Student: A tyrosine stands out in a loop of this mostly helical site on the flagellar protein FliT. The target sequence is MKVEEIERLRYFLQEFREKTIEIINLLENEEYDKMDEALSEREEIINSIREINTENDIFKGLCVNLKIIPLEQKLNSMLNLKKVEIQQELNKINNKTSANKNYNKAFSVDSLYLSKKV
The starting minibinder is EEEEEEEEEEEEEDDDDDDDDEKVDELIDEFDKEIRQARITARLFRRIAEDAGGLDRKEINRLAKKYKVLYALIFQSLMFRLLLSNLQ

The predicted pose of the binder on its target:
Amino acid sequence: MKVEEIERLRYFLQEFREKTIEIINLLENEEYDKMDEALSEREEIINSIREINTENDIFKGLCVNLKIIPLEQKLNSMLNLKKVEIQQELNKINNKTSANKNYNKAFSVDSLYLSKKV
Amino acid sequence: EEEEEEEEEEEEEDDDDDDDDEKVDELIDEFDKEIRQARITARLFRRIAEDAGGLDRKEINRLAKKYKVLYALIFQSLMFRLLLSNLQ
């Protein structure tokens, strides 16, 4: 009988949806220090879903009914934007470090080197 | 035997092999792309941290925390999408 397993799957998919909304809010508010617990809880929910053997059509139907697909799409879009932001921030730090290093290097090395080469 | 006339069955399906196999292959390619991007970004973190001064190190640590969280979420999301494809 799969009715009990379907209802358990629905329960965990509801929990997955709620945790995904929580994570989206944490990302929007830049609350990364609270994210480790939410990540761990979402992972536990995914593992519980994996342990429920059900047909893929039933699983997909529940995800559609619970509107999980648009939420996952929204989360993925946010993750891609945040990833690009981090890369841009790193590049800014890298550009400052390289410019300062080249300036200091030119003062120490090229000044002495030009004196010697002439 | 070249029926240019398109019965709906010719226009409609090449076979009934649905999107599942193609979706799985796309997810595997997406995993590989994300791993490559994570490796590139990790090398950049390492290089910048080697050159960083004190204030820049604090900012790099903040970014590293965000980076770890984002990729944990990305891989968790990819794992869930694999479940949707019944790959497990």
């Amino acid at each position: 009988m799969k009715v009990e397993e379907i209802e358990r799957l629905r329960y965990f998919l509801q929990e997955f949806r709620e945790k995904t909304i929580e994570i989206i809010n944490l990302l929007e508010n830049e609350e990364y220090d609270k994210m480790d617990e939410a990540l761990s809880e979402r992972e536990e929910i995914i593992n519980s879903i994996r342990e429920i053997n059900t047909e893929n059509d039933i699983f997909k139907g529940l995800c559609v009914n619970l509107k999980i697909i648009p939420l996952e799409q929204k989360l993925n879009s946010m993750l891609n934007l945040k990833k690009v932001e981090i890369q841009q921030e790193l590049n800014k730090i890298n550009n400052k470090t390289s410019a300062n290093k080249n300036y200091n290097k030119a003062f120490s090395v090229d000044s002495l080197y030009l004196s010697k080469k002439v | 035997e070249e029926e240019e006339e398109e019965e709906e069955e010719e226009e409609e399906e090449d076979d009934d092999d649905d999107d599942d196999d193609e979706k799985v292959d796309e997810l595997i390619d997406e995993f590989d792309k994300e791993i490559r991007q994570a490796r590139i970004t990790a090398r950049l973190f390492r290089r910048i941290a080697e050159d960083a001064g004190g204030l820049d190190r604090k900012e790099i640590n903040r970014l590293a925390k965000k980076y770890k969280v984002l990729y944990a979420l990305i891989f968790q999301s990819l794992m869930f999408r694999l479940l949707l494809s019944n790959l497990q």
How do they meet?

Tutor: That tyrosine, the target's Y32, touches the binder's second helix, which runs along a largely hydrophobic surface. The first helix meets the target around K83 and L90. All structures and binding effects here are computed, not measured. Every change is in the binder, and each mutant is compared with the template, the best design so far.

Student: How does Y71→D/I74→Q/Q76→I compare with the starting template?

Tutor: Its predicted affinity falls short. D71 and Q74 make polar contacts with the target's K83, but I76 gives up Q76's hydrogen bonds to the target's R42 and L39 backbone. That loss may matter, though no change is isolated.

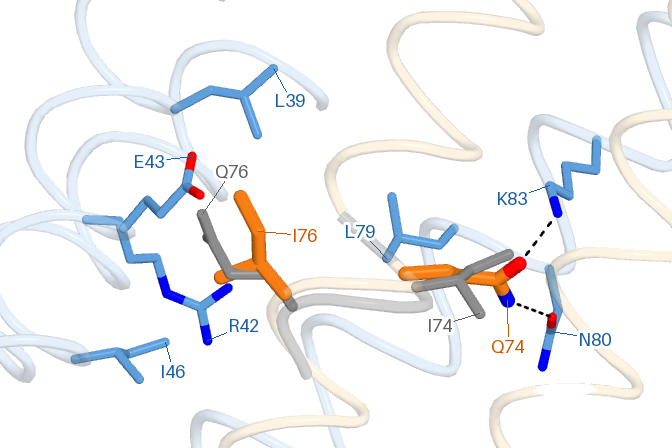
Q76→I and I74→Q near the target's L39, R42, L79 and K83, with old side chains gray, new ones orange and target residues blue. Throughout, dashed lines are the polar contacts of just the one model drawn; some don't hold up in repeat predictions, and the text doesn't count them.

Student: Is D51→T a stronger binder or a weaker one?

Tutor: Neither, by prediction. Threonine loses the salt bridge to the target's K101 and only grazes T97, so that bridge seems dispensable.

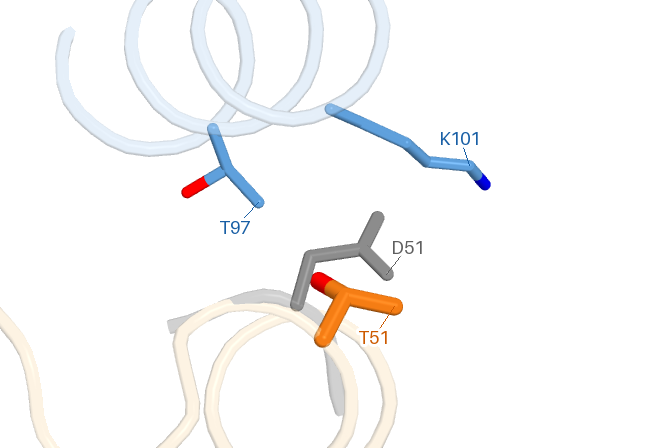
D51→T beside the target's T97 and K101.

Student: Does I48→H/L63→N/I74→N hold on more tightly?

Tutor: Seemingly not; its modelled grip loosens. H48 hydrogen-bonds to the target's N94, but positions 48 and 63 both leave L90, and N74 hardly reaches L79. Polar side chains probably cover those target leucines poorly.

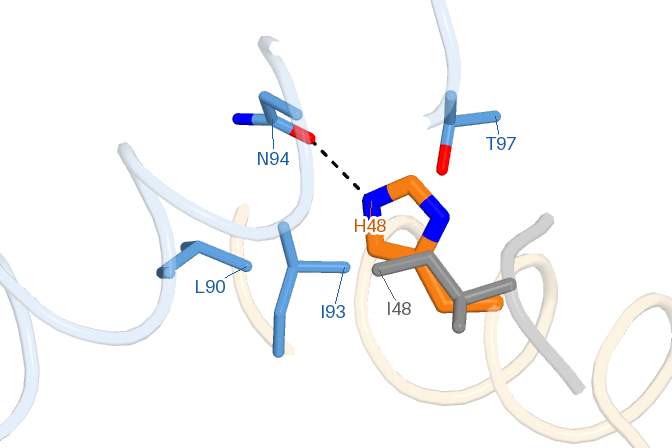
I48→H near the target's L90, I93, N94 and T97, with the old binder overlaid on the new pose.

Student: What does D21→Q/I48→V/K65→R do to binding?

Tutor: It strengthens predicted binding and becomes the template. V48 keeps isoleucine's contacts with the target's L90, I93 and N94. R65 brushes the target's D33 instead of Y32, and position 21 still has no steady partner. These contacts don't explain the gain.

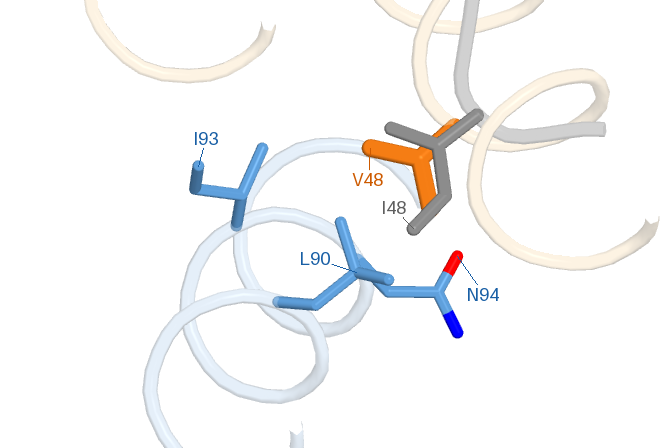
I48→V against the target's L90, I93 and N94.

Student: How does L70→V compare?

Tutor: It outperforms the template in the predictions and replaces it. Like leucine, valine rests on the target's K82 and I86, while the binder's R65 now settles against Y32 and D33. Perhaps the shorter side chain lets this helix sit more snugly.

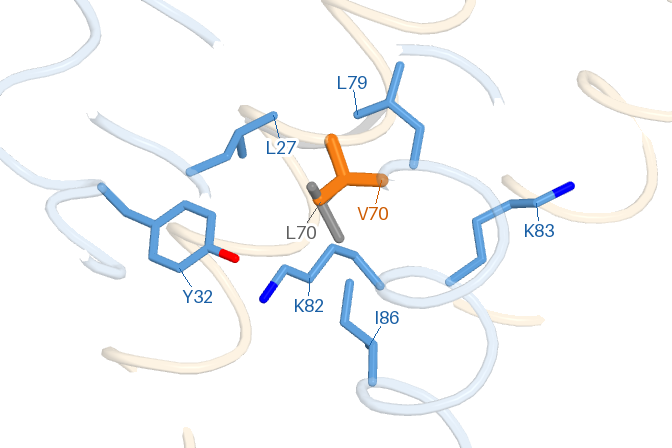
L70→V among the target's Y32, K82, K83 and I86.

Student: Stronger or weaker with K66→S/V69→N/Q88→T?

Tutor: Weaker, as modelled. S66 loses the salt bridge to the target's E85, N69 slips off Y32, and T88 has no steady contact. The binder's R65 leaves Y32 too, so thinner packing around that ring may be the cost.

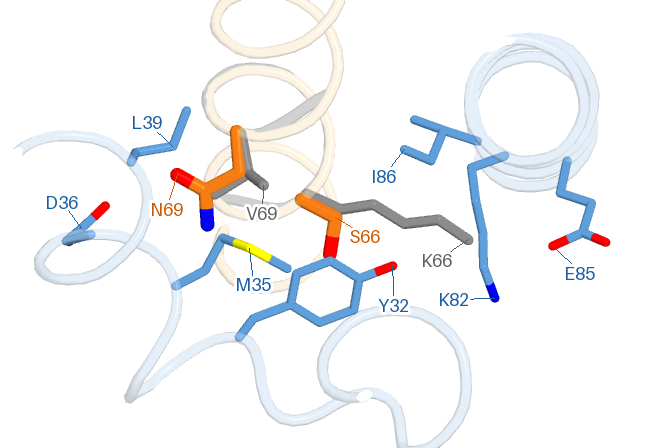
K66→S and V69→N near the target's Y32, M35, L39 and E85.

Student: Does D51→K tighten the hold?

Tutor: Seemingly not; the predicted grip stays similar. Lysine trades the salt bridge with the target's K101 for hydrogen bonds to N94 and S98. Either charge appears acceptable at this end of the first helix.

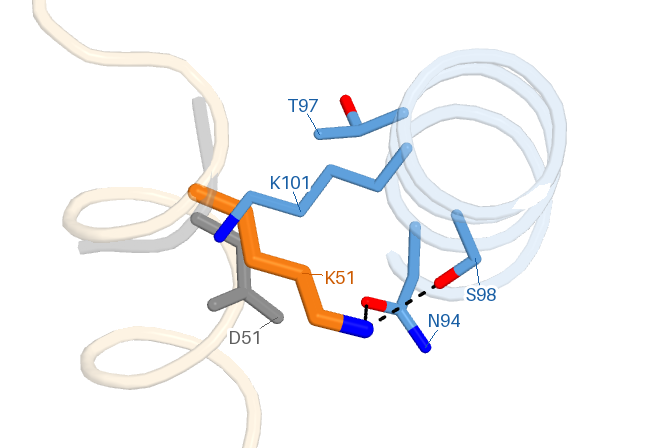
D51→K near the target's N94, T97, S98 and K101.

Student: What does Q37→I do?

Tutor: It weakens computed binding. Glutamine both hydrogen-bonds to the target's K83 and lies against it, whereas isoleucine merely skims Q87. A short, branched, nonpolar side chain seems a poor partner for that lysine.

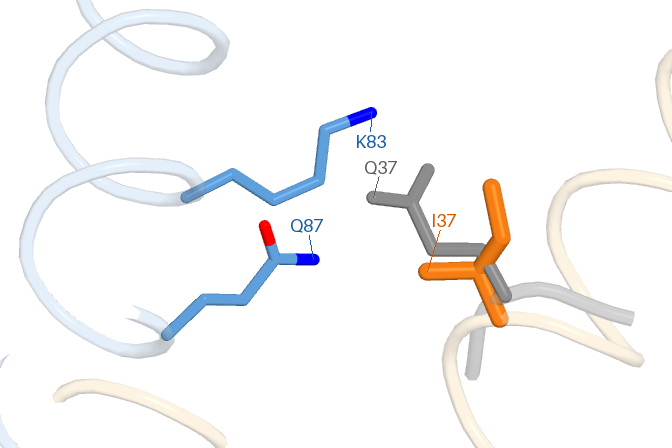
Q37→I beside the target's K83 and Q87.

Student: How does D20→E/Q37→W/K66→M measure up?

Tutor: Its predicted affinity closely matches the template's. W37 lies against the target's K83 and Q87, perhaps making up for the lost hydrogen bond. M66 still covers the target's Y32 and I86 without a salt bridge, and E20 has no steady partner.

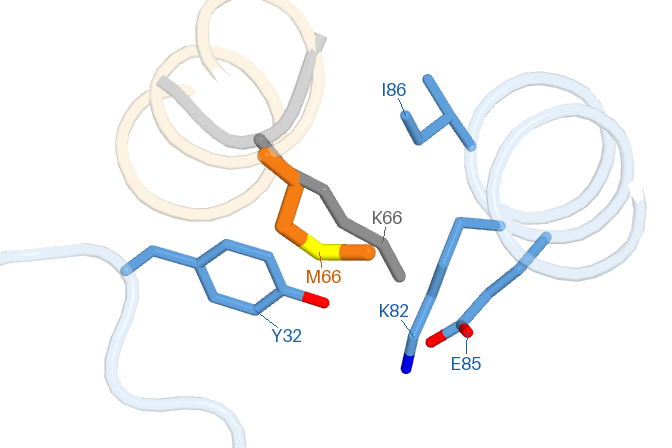
K66→M near the target's Y32, E85 and I86.

Student: Is Q37→H/E59→I/K66→L stronger or weaker?

Tutor: Neither; it is expected to bind equivalently. L66 keeps the packing on the target's Y32, K82 and I86. H37 scarcely touches the target's K83, and I59 scarcely touches I93. Removing like-charge pairings with the target's K82 and E89 might offset those losses.

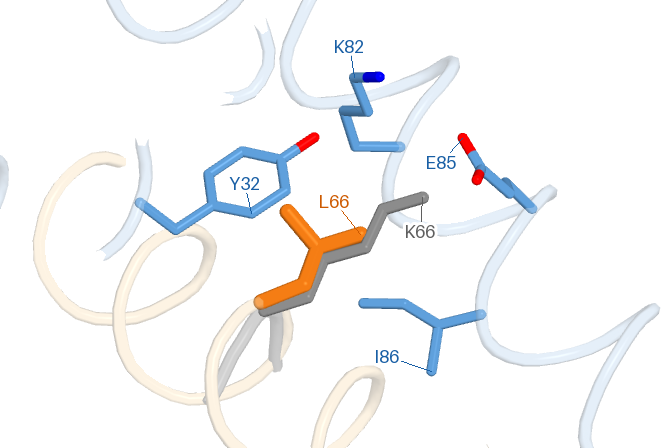
K66→L among the target's Y32, K82, E85 and I86.

Student: Does F45→Y grip more tightly?

Tutor: Seemingly not; the predicted hold loosens. Phenylalanine touches the target's I86 and L90, but tyrosine keeps only L90. The added hydroxyl probably suits this hydrophobic patch poorly.

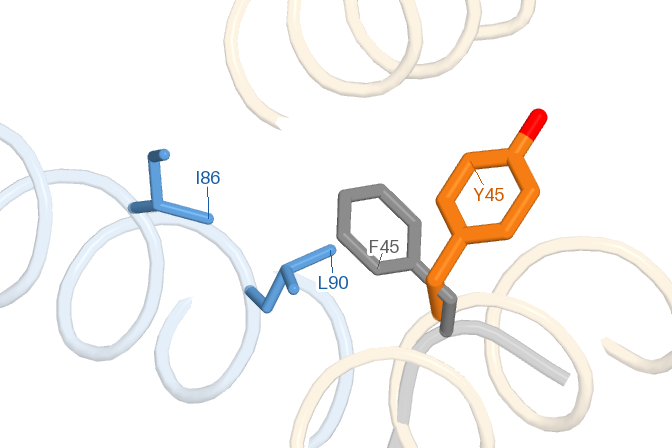
F45→Y against the target's I86 and L90.

Student: What is the effect of L83→V?

Tutor: Nothing notable; computed binding holds steady. Valine still reaches the target's R50 and F59, so a smaller hydrophobic side chain appears sufficient.

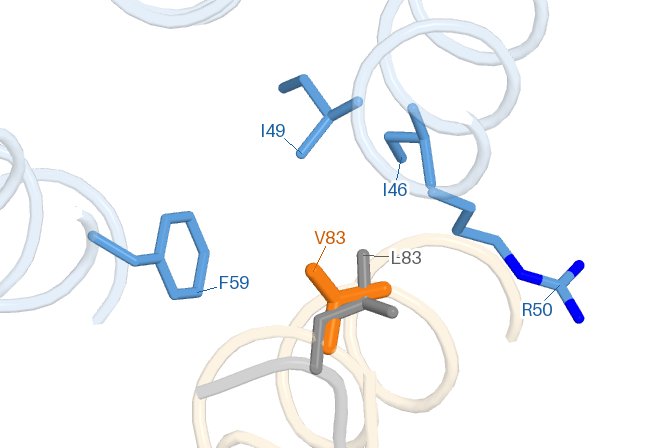
L83→V near the target's I46, I49, R50 and F59.

Student: How does Q37→E/L63→N/Q88→T compare?

Tutor: It matches the template in the predictions. E37 forms a salt bridge with the target's K83, N63 keeps E89 but loses L90, and T88 makes no steady contact. Either the bridge compensates, or L63→N contributes little to the earlier mutant's decline.

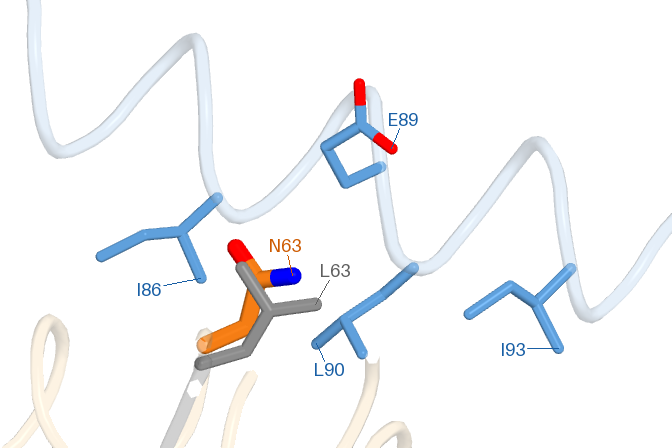
L63→N near the target's I86, E89, L90 and I93.

Student: Which describes E59→R/V69→H/Q88→W, stronger or weaker?

Tutor: Weaker, by prediction, despite attractive new contacts. R59 forms a salt bridge with the target's E89, H69 hydrogen-bonds to D36, and W88 rests on T54. Meanwhile the binder's D56, L63 and R65 lose packing on the target's I93, L90 and Y32, respectively, which may outweigh the additions.

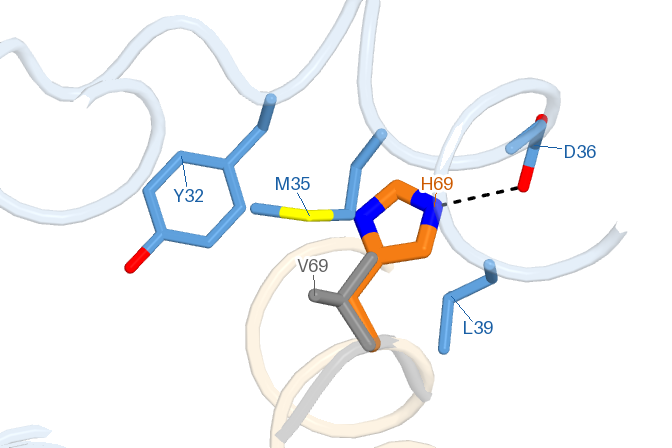
V69→H among the target's Y32, M35, D36 and L39.

Student: Does F45→E/D51→W/Y71→D hold on more tightly?

Tutor: Seemingly not; the modelled grip is far looser, and the pose shifts. W51 rests on the target's T97, but E45 and D71 have no steady contacts. The binder's E34 and Q37 lose their bonds to the target's K83, and its L44 leaves L90. Placing a charge on F45's hydrophobic patch is a plausible cause, though it isn't isolated.

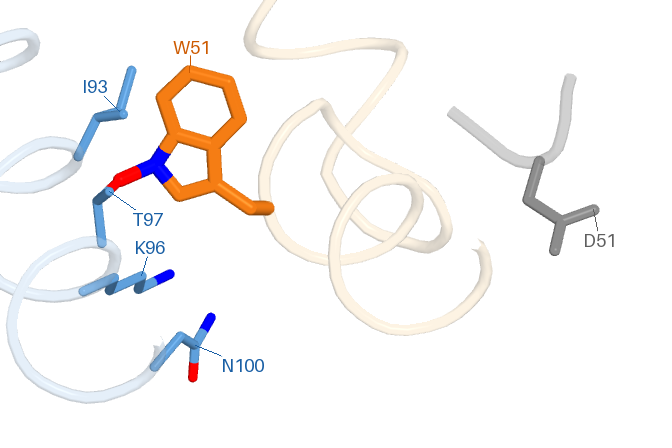
D51→W near the target's I93, K96, T97 and N100, with the old binder overlaid on the new pose.

Student: What does D20→L/L44→K/L83→V do?

Tutor: Little; predicted binding holds steady. K44 stays against the target's L90, presumably through its hydrocarbon stem, and hydrogen-bonds to Q87 and N91. V83 keeps the target's R50 but loses F59, and L20 has no steady partner.

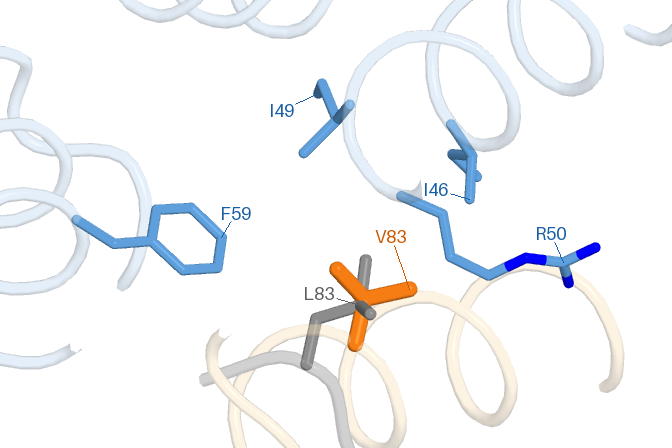
L83→V beside the target's R50 and F59.

Student: How does Y71→W compare?

Tutor: Its computed affinity closely matches the template's. Either ring lies against the target's K83, so the larger one seems to add little.

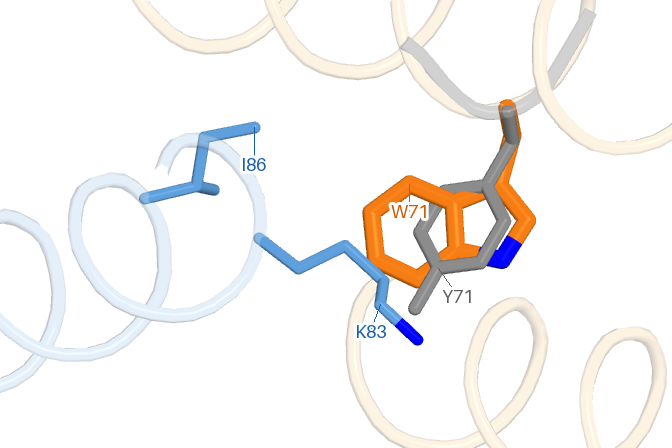
Y71→W near the target's K83 and I86.

Student: Which design comes out best overall?

Tutor: The template carrying D21→Q/I48→V/K65→R/L70→V, which has a confidently modelled interface and is predicted to bind better than the start. Its sequence is EEEEEEEEEEEEEDDDDDDDQEKVDELIDEFDKEIRQARITARLFRRVAEDAGGLDRKEINRLARKYKVVYALIFQSLMFRLLLSNLQ

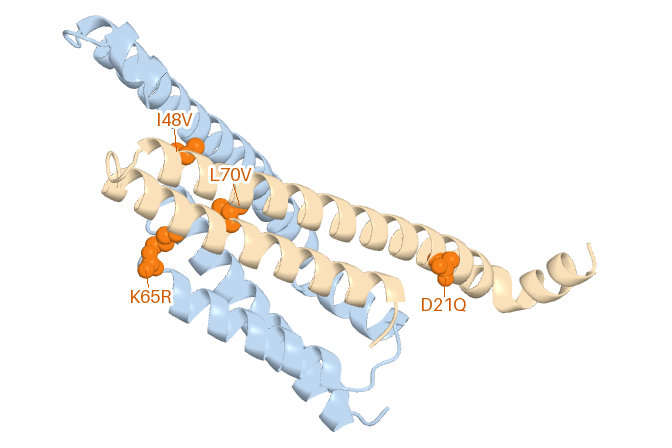
The final complex, with the target pale blue, the binder pale orange and side chains differing from the start as orange spheres.

Student: So what does this target want from a binder?

Tutor: The predictions favor preserved hydrophobic packing: phenylalanine at binder position 45 against the target's I86 and L90, and compact valines at 48, 69 and 70. Only the change to valine at 70 shows its benefit alone. The binder's L73, F80 and L84 fill hydrophobic surfaces and S77 supplies hydrogen bonds, but none of these is varied.

Around the target's K83, the predictions favor glutamine or glutamate at binder position 37, with tryptophan or histidine tolerated in combinations, and an aromatic ring at 71. Position 66 accepts lysine, methionine or leucine across the target's Y32, while 51 and 83 allow some latitude. Keeping the binder's I74 and hydrogen-bonding Q76 looks prudent.

They argue against isoleucine at 37, a hydroxyl or charge at 45 and, less directly, polar replacements at 48, 69 and 74 or aspartate at 71. Extra salt bridges and hydrogen bonds bring no predicted gain here when packing is lost along the way.